The target was a RES domain-containing protein from Tenacibaculum.

Target sequence: MITDFTLKKLSFEYVAYDTLLSGIHYNFNHPTKGAFTALMPDKYSKIEIDSVDLSVNLIFNDINDLKEWVAN

Starting binder sequence: NSATPAERALAKRIMVELFSAVPALQIIIPQNGGKSGRDMDEEELAAFLKRLSPETRERIAAYLDRYNPEYKRFFLIVLQ

Predicted starting complex, target first:
């Protein structure tokens, strides 16, 4: 399950809670893919990840899929 | 051009709030030659947004639409 706890174990760094988009924002520096910003909506069913220039958008609903993306 | 003066004023205010509070949007400002976004007033931000490339504007619009289509609508009003 994707939660604040599991994200932090994957080295996502907490940035802020945001009431306008209603979720928790993180930064993530992928070892090979570069810098990303992420938003976990108030309902902890997914995480939305964007490259910092917003050119790439990824959505993960499954912690195992997210772990695979982080590892590769 | 269909926005009323009140809608345009609200749109500019909402853009300042979004670019002040949302980290993903704050990062866009220095990438595109702007000053750190928390210090831009409504008119400075509107002018900055109008200088963005069409590609960057599309990326911001898509980002906002995922969370609230009204935020995308306000963004487009500011670009008018």
């Amino acid at each position: 399950m994707i939660t604040d706890f599991t994200l932090k174990k994957l080295s996502f760094e907490y940035v802020a809670y945001d009431t306008l988009l209603s979720g928790i924002h993180y930064n993530f520096n992928h070892p090979t893919k570069g810098a990303f910003t992420a938003l976990m909506p108030d309902k902890y069913s997914k995480i939305e990840i964007d490259s910092v220039d917003l050119s790439v958008n990824l959505i993960f609903n499954d912690i195992n899929d997210l772990k695979e993306w982080v590892a590769n | 051009n269909s926005a009323t003066p009140a809608e345009r004023a609200l749109a500019k205010r909402i853009m300042v709030e979004l670019f002040s509070a949302v980290p993903a949007l704050q990062i866009i400002i220095p990438q595109n030659g702007g000053k750190s976004g928390r210090d831009m007033d409504e008119e400075e931000l509107a002018a900055f947004l109008k200088r963005l490339s069409p590609e960057t504007r599309e990326r911001i619009a898509a980002y906002l639409d995922r969370y609230n289509p009204e935020y995308k609508r306000f963004f487009l009003i500011v670009l008018q």

All structures and binding outcomes described here were predicted by computation, and none was measured experimentally.

The first variant, L18D/R66E, was predicted to weaken binding greatly. In the starting design, binder L18 in helix 1 lay against target L20, while R66 in helix 4 formed salt bridges with target E48 and D50 and touched N57. The variant had no reliable bound model. Putting charge beside a leucine and facing acids with another acid were both plausible causes, and the starting design remained the incumbent.

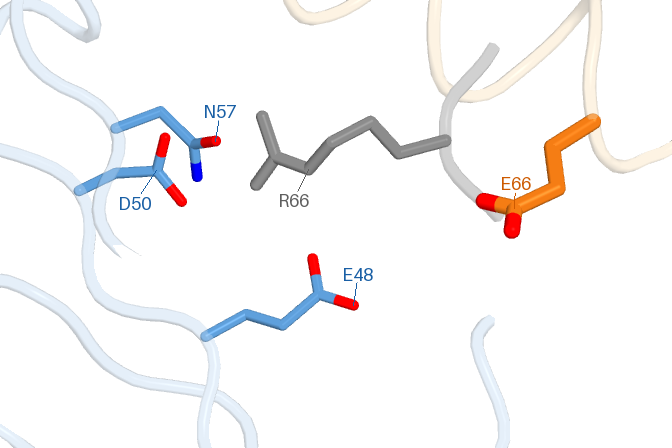
R66E laid onto the earlier design's pose near target E48, D50 and N57, with the old side chain gray, the new one orange and target residues blue. Here and below, any dashes link polar atoms that lie close in one sampled model; the description keeps to bonds found in a majority of the models.

A24I/Y67L was also predicted to be very harmful. Binder A24 in helix 2 had rested on target T37, and Y67 in helix 4 had contacted target L21, L39 and E48, hydrogen-bonding to the last. No convincing complex emerged. Isoleucine may have crowded the alanine's site, while leucine could not supply the tyrosine's hydrogen bond.

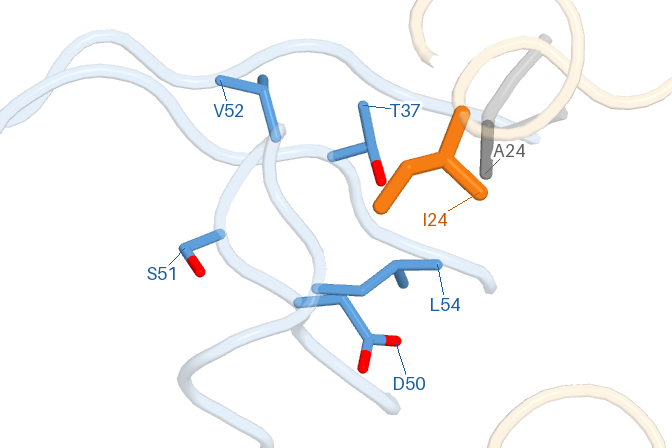
A24I with target T37, D50, S51, V52 and L54.

For A24V/R59E, the prediction was much weaker binding. Binder R59 in helix 4 had formed a salt bridge with target D53 and lain along L54 and S55 in the same loop. The variant could not be placed with confidence. Charge reversal beside D53 was a likely cause, although added bulk at binder position 24 may have contributed.

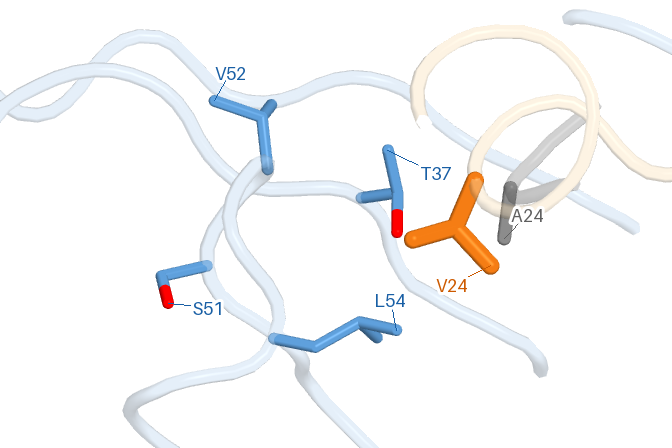
A24V with target T37, S51, V52 and L54.

P23Q was predicted to weaken binding. The binder's proline in helix 2 had sat against target strand residues V15 and H25, whereas glutamine only grazed target N27 and T37. Binder Q31 also lost its hydrogen bond to the target V52 backbone, and binder Y63 lost contact with target L21. A compact, rigid ring apparently seated this helix better than a flexible polar chain.

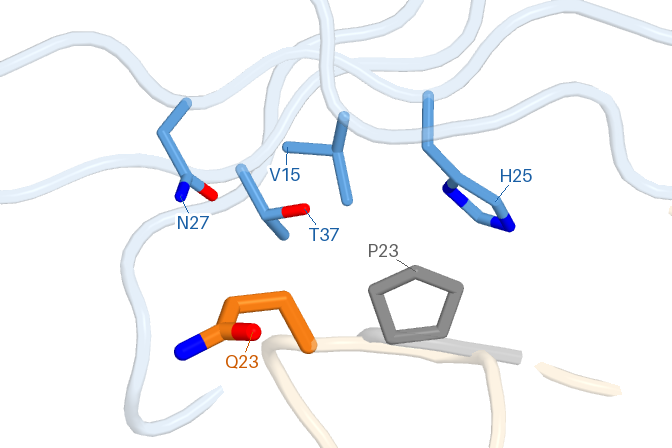
P23Q with target V15, H25, N27 and T37.

A21T/V22A was predicted to strengthen binding and became the incumbent. At the end of binder helix 1, A21 had only brushed target D18 and L20, but threonine packed against D18. In the following loop, V22 had contacted target L21, while alanine only skimmed target D18, L21 and H25. New contacts joined binder E17 to target L20 and binder L18 to target L21, and binder R59 gained a hydrogen bond to the target D53 backbone. Binder I28 lost contact with D53, and Q31 lost its bond to target V52. The binder seemed to have settled differently, but neither change could be credited alone.

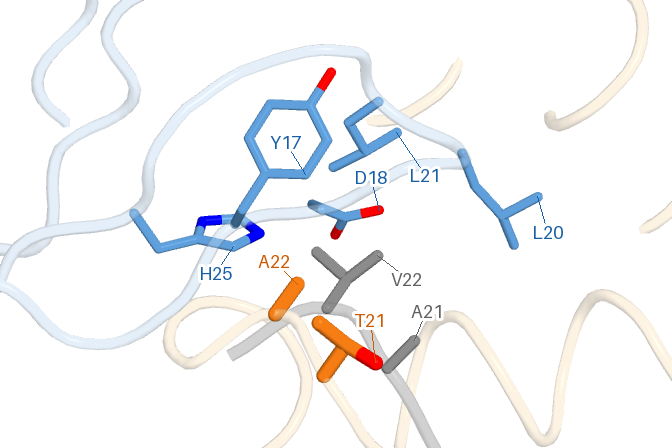
A21T/V22A with target Y17, D18, L20, L21 and H25.

R59Y, made on this new incumbent, was predicted to weaken binding sharply. The arginine had held target D53 through both side chain and backbone while touching L54 and S55. With tyrosine there was no dependable binding mode, suggesting that an uncharged ring could not replace arginine's charge and hydrogen bonding at this loop.

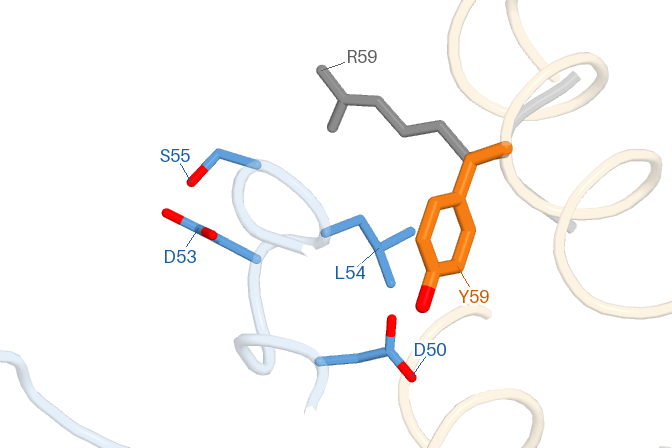
R59Y with target D50, D53, L54 and S55.

I60V/Y63L, both in helix 4, was predicted to be strongly harmful. Binder I60 had only marginal contact with target L54, and valine made no stable contact. Y63 had spanned target L21, D50 and L54, of which leucine retained only L54. The salt bridge between binder R59 and target D53 also disappeared. The smaller side chains probably underfilled the interface, though their effects were not separated.

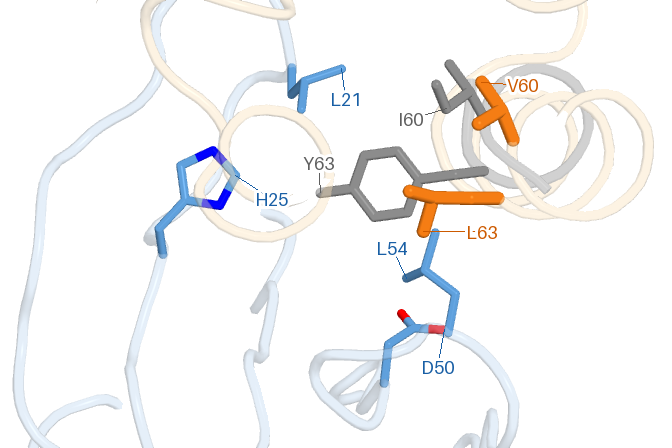
I60V/Y63L with target L21, H25, D50 and L54.

A large loss of binding was predicted for P23N/R66D. In the incumbent, binder P23 contacted target V15, H25 and T37, and R66 paired with target E48 and D50. The variant yielded no trustworthy complex. Asparagine might have seated poorly, as glutamine had, and aspartate would be expected to repel the target's acids.

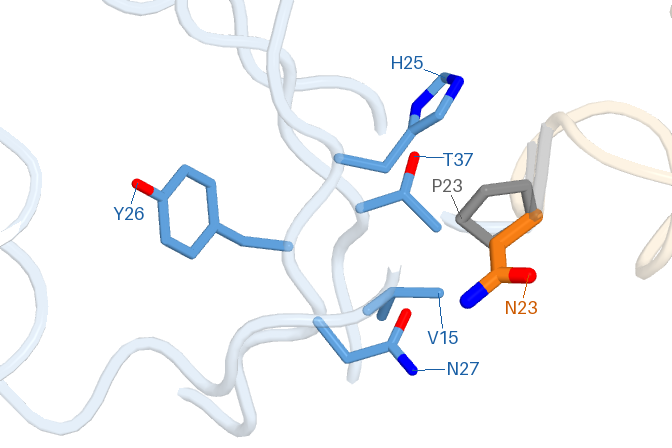
P23N laid onto the earlier design's pose, with target V15, H25, Y26, N27 and T37.

E17Q was predicted to be harmless, with no clear benefit, and was not carried forward. Like the glutamate in binder helix 1, glutamine lay against target L20, and it added a hydrogen bond to target T19. That bond may have gained little because both partners could otherwise bond to water.

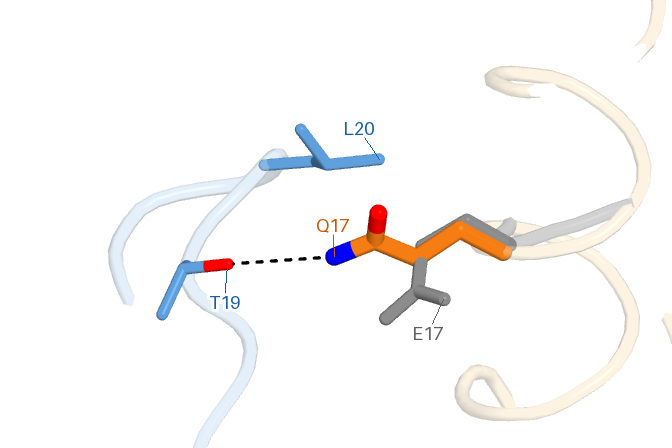
E17Q with target T19 and L20.

A24L/Y67L was predicted to weaken binding severely. No credible pose remained to replace the contacts of binder A24 with target T37 and of binder Y67 with target L21, L39 and E48. Because this variant shared Y67L with A24I/Y67L, loss of the tyrosine could explain both results, but so could crowding at position 24.

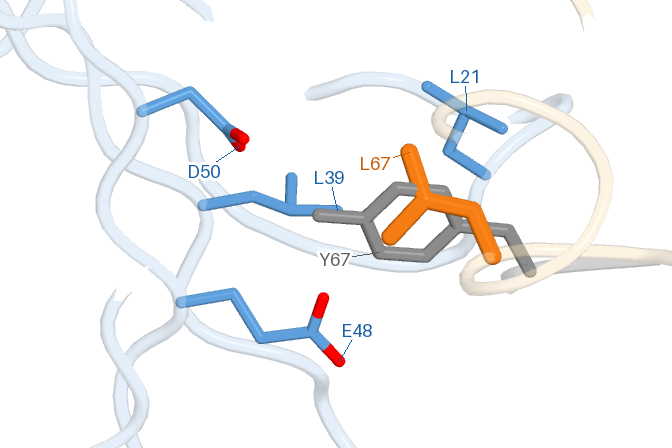
Y67L with target L21, L39, E48 and D50.

R59Y/R66T was likewise predicted to be very harmful. It removed the binder arginines that paired with target D53 and with E48 and D50, and the bound arrangement became uncertain. R59Y alone had already done comparable damage, so the result said little about threonine at position 66.

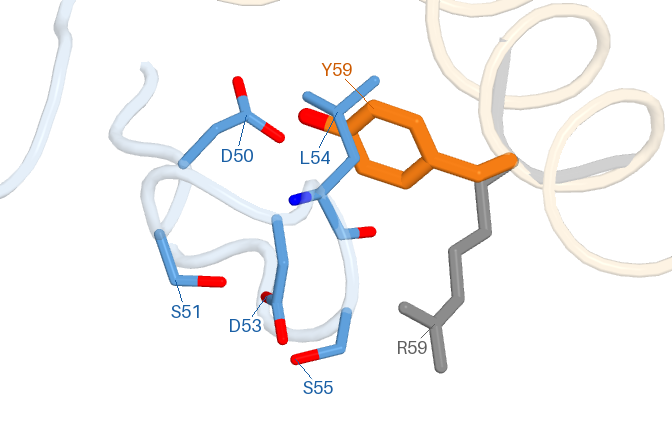
R59Y laid onto the earlier design's pose, with target D50, S51, D53, L54 and S55.

With T21Y, binding was predicted to weaken. The binder's threonine had fitted against target D18, whereas tyrosine made only glancing contact with target D18 and H25. The ring was perhaps too large to settle at the end of helix 1.

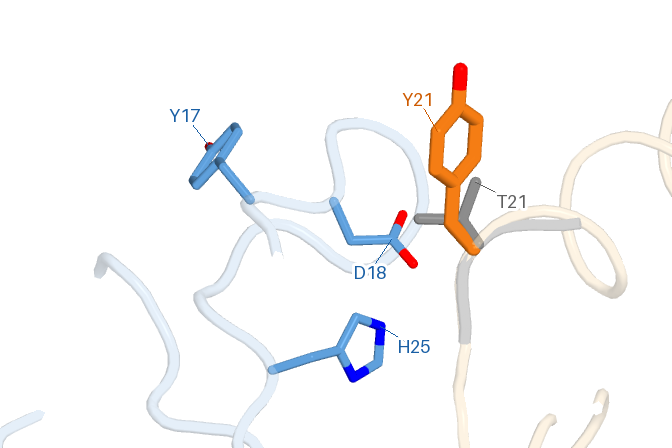
T21Y with target Y17, D18 and H25.

E17D was predicted to leave binding essentially unchanged, and the incumbent was kept. The shorter binder side chain scarcely reached target L20, against which glutamate had packed. Together with E17Q, this suggested that neither the charge nor the full length of this residue mattered much.

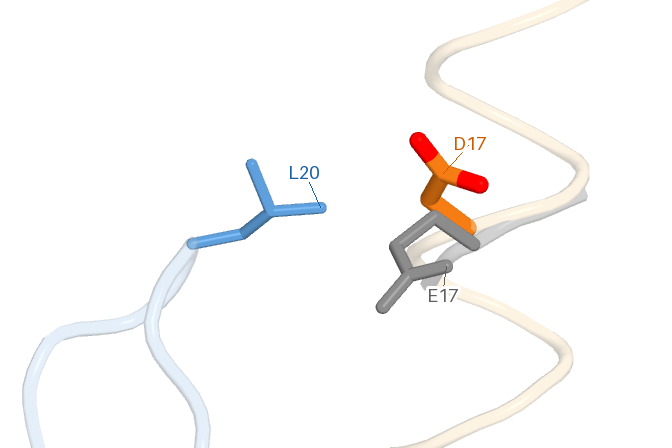
E17D with target L20.

R59E/R66G was predicted to weaken binding drastically. The binder's salt bridges to target D53, E48 and D50 could no longer form, and no reliable complex was obtained. Glutamate presumably repelled D53, while glycine offered no side chain and could have loosened helix 4. Their separate costs were unknown.

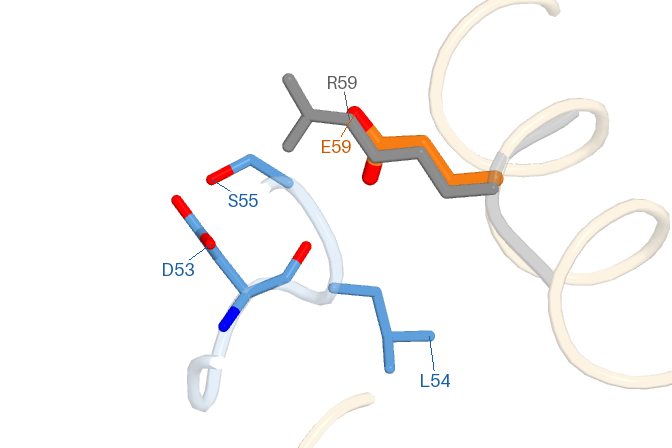
R59E laid onto the earlier design's pose, with target D53, L54 and S55.

Y63W was predicted to be harmful. Tryptophan in binder helix 4 kept the tyrosine's contacts with target L21 and L54, and exchanged packing against D50 for a hydrogen bond to it. These contacts did not readily explain the loss. Considered with I60V/Y63L, the result hinted that tyrosine's size and shape suited this site.

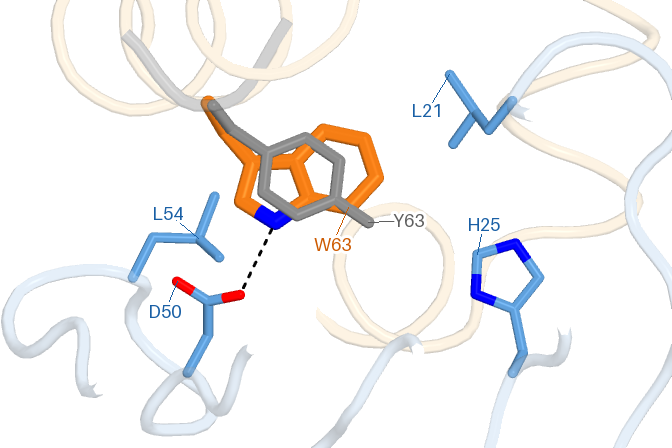
Y63W with target L21, H25, D50 and L54.

For Y71K, a steep fall in binding was predicted. Binder Y71 in helix 5 had covered target L20 and L21 and hydrogen-bonded to the L20 backbone. The lysine variant lacked a convincing pose, probably because a flexible, charged chain was a poor cover for the two leucines.

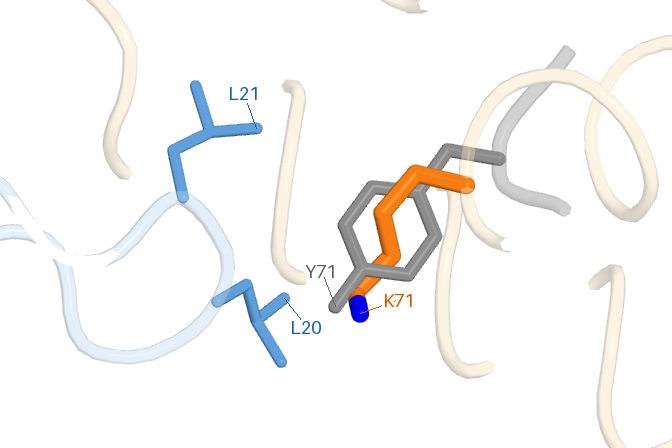
Y71K with target L20 and L21.

A22F was predicted to weaken binding greatly. The alanine in the binder loop had lightly touched target D18, L21 and H25, and with phenylalanine the binder could not be confidently positioned. Since both valine and alanine had been accommodated, the site probably lacked room for a ring.

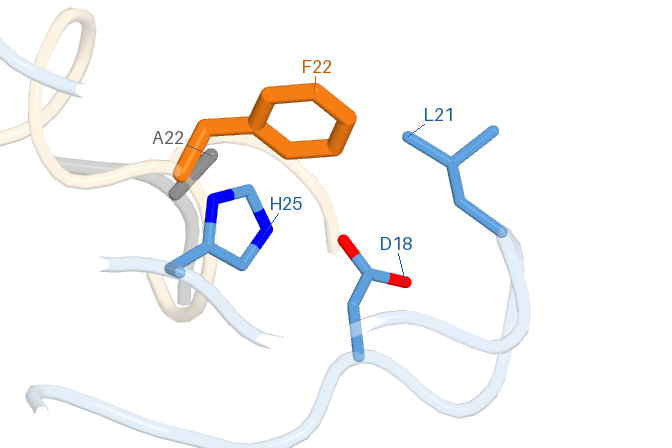
A22F with target D18, L21 and H25.

I27K was predicted to strengthen binding greatly and became the incumbent. Isoleucine in binder helix 2 had contacted target V52, while lysine reached both V52 and T37. Binder I28 and Q31 regained contact with target D53, and Q31 recovered its hydrogen bond to the V52 backbone. The longer chain may have seated helix 2 more closely. Its positive charge might also have suited this acidic region, although no salt bridge to it was seen.

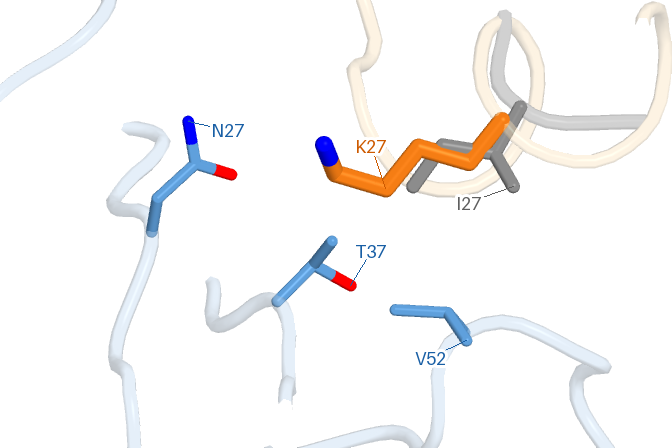
I27K with target N27, T37 and V52.

R59T was predicted to be very harmful and was discarded. Threonine touched only target L54, giving up the arginine's salt bridge and backbone hydrogen bond with D53 and its contact with S55. Binder Q31 lost its bond to target V52, and binder Y67 lost contact with target L39. The arginine thus appeared to steady the interface beyond its immediate partners.

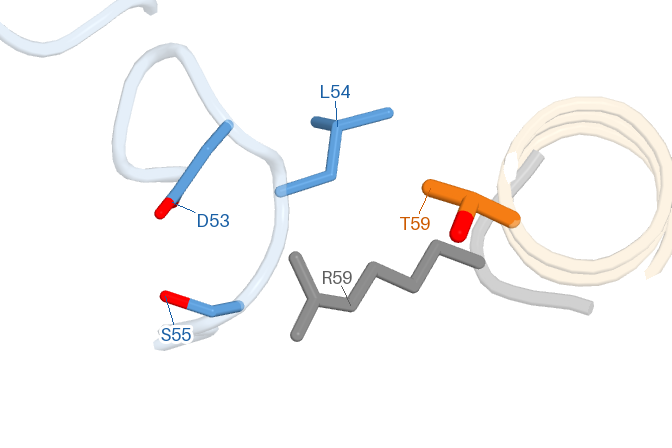
R59T with target D53, L54 and S55.

The best design carried A21T/V22A/I27K. It had a confidently modelled interface and was predicted to bind much more strongly than the starting design.

Final binder sequence: NSATPAERALAKRIMVELFSTAPALQKIIPQNGGKSGRDMDEEELAAFLKRLSPETRERIAAYLDRYNPEYKRFFLIVLQ

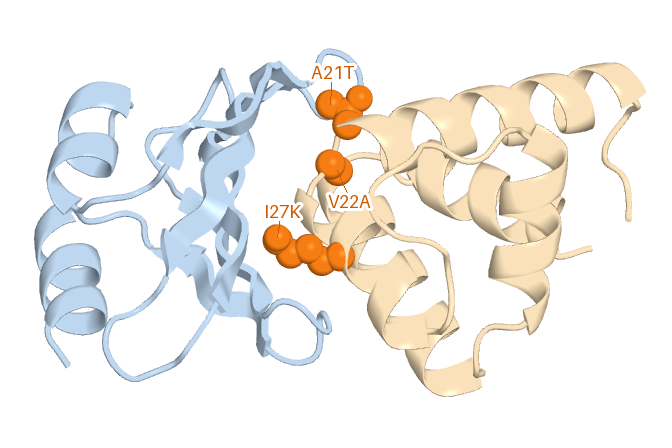
The final complex, with the target pale blue, the binder pale orange and side chains that differ from the start as orange spheres.

Overall, the predictions favored a binder that covered the target's loop leucines and met its acids with positive charge. Target L20 and L21 were covered by binder I14, L18 and the tyrosines at 63, 67 and 71, with Y63 also reaching target L54. Arginine was preferred at binder position 59, opposite target D53. The models also supported R66 against target E48 and D50, and Y67 against E48, although these two residues and L18 were only ever changed alongside others.

In helix 2, the predictions favored proline at 23 against target V15, H25 and T37, and lysine at 27 across target T37 and V52, with binder I28 and Q31 engaging the target loop from V52 to L54. Threonine at binder position 21 and alanine at 22 were favored as a pair, while position 17 accepted glutamate, glutamine or aspartate. The predictions argued against aromatic rings at binder positions 21 and 22, glutamine at 23, tryptophan at 63, lysine at 71 and loss of the arginine at 59. Acids at 18, 59 or 66, larger residues at 24 and leucine at 63 or 67 were also disfavored, but only on the evidence of combined changes.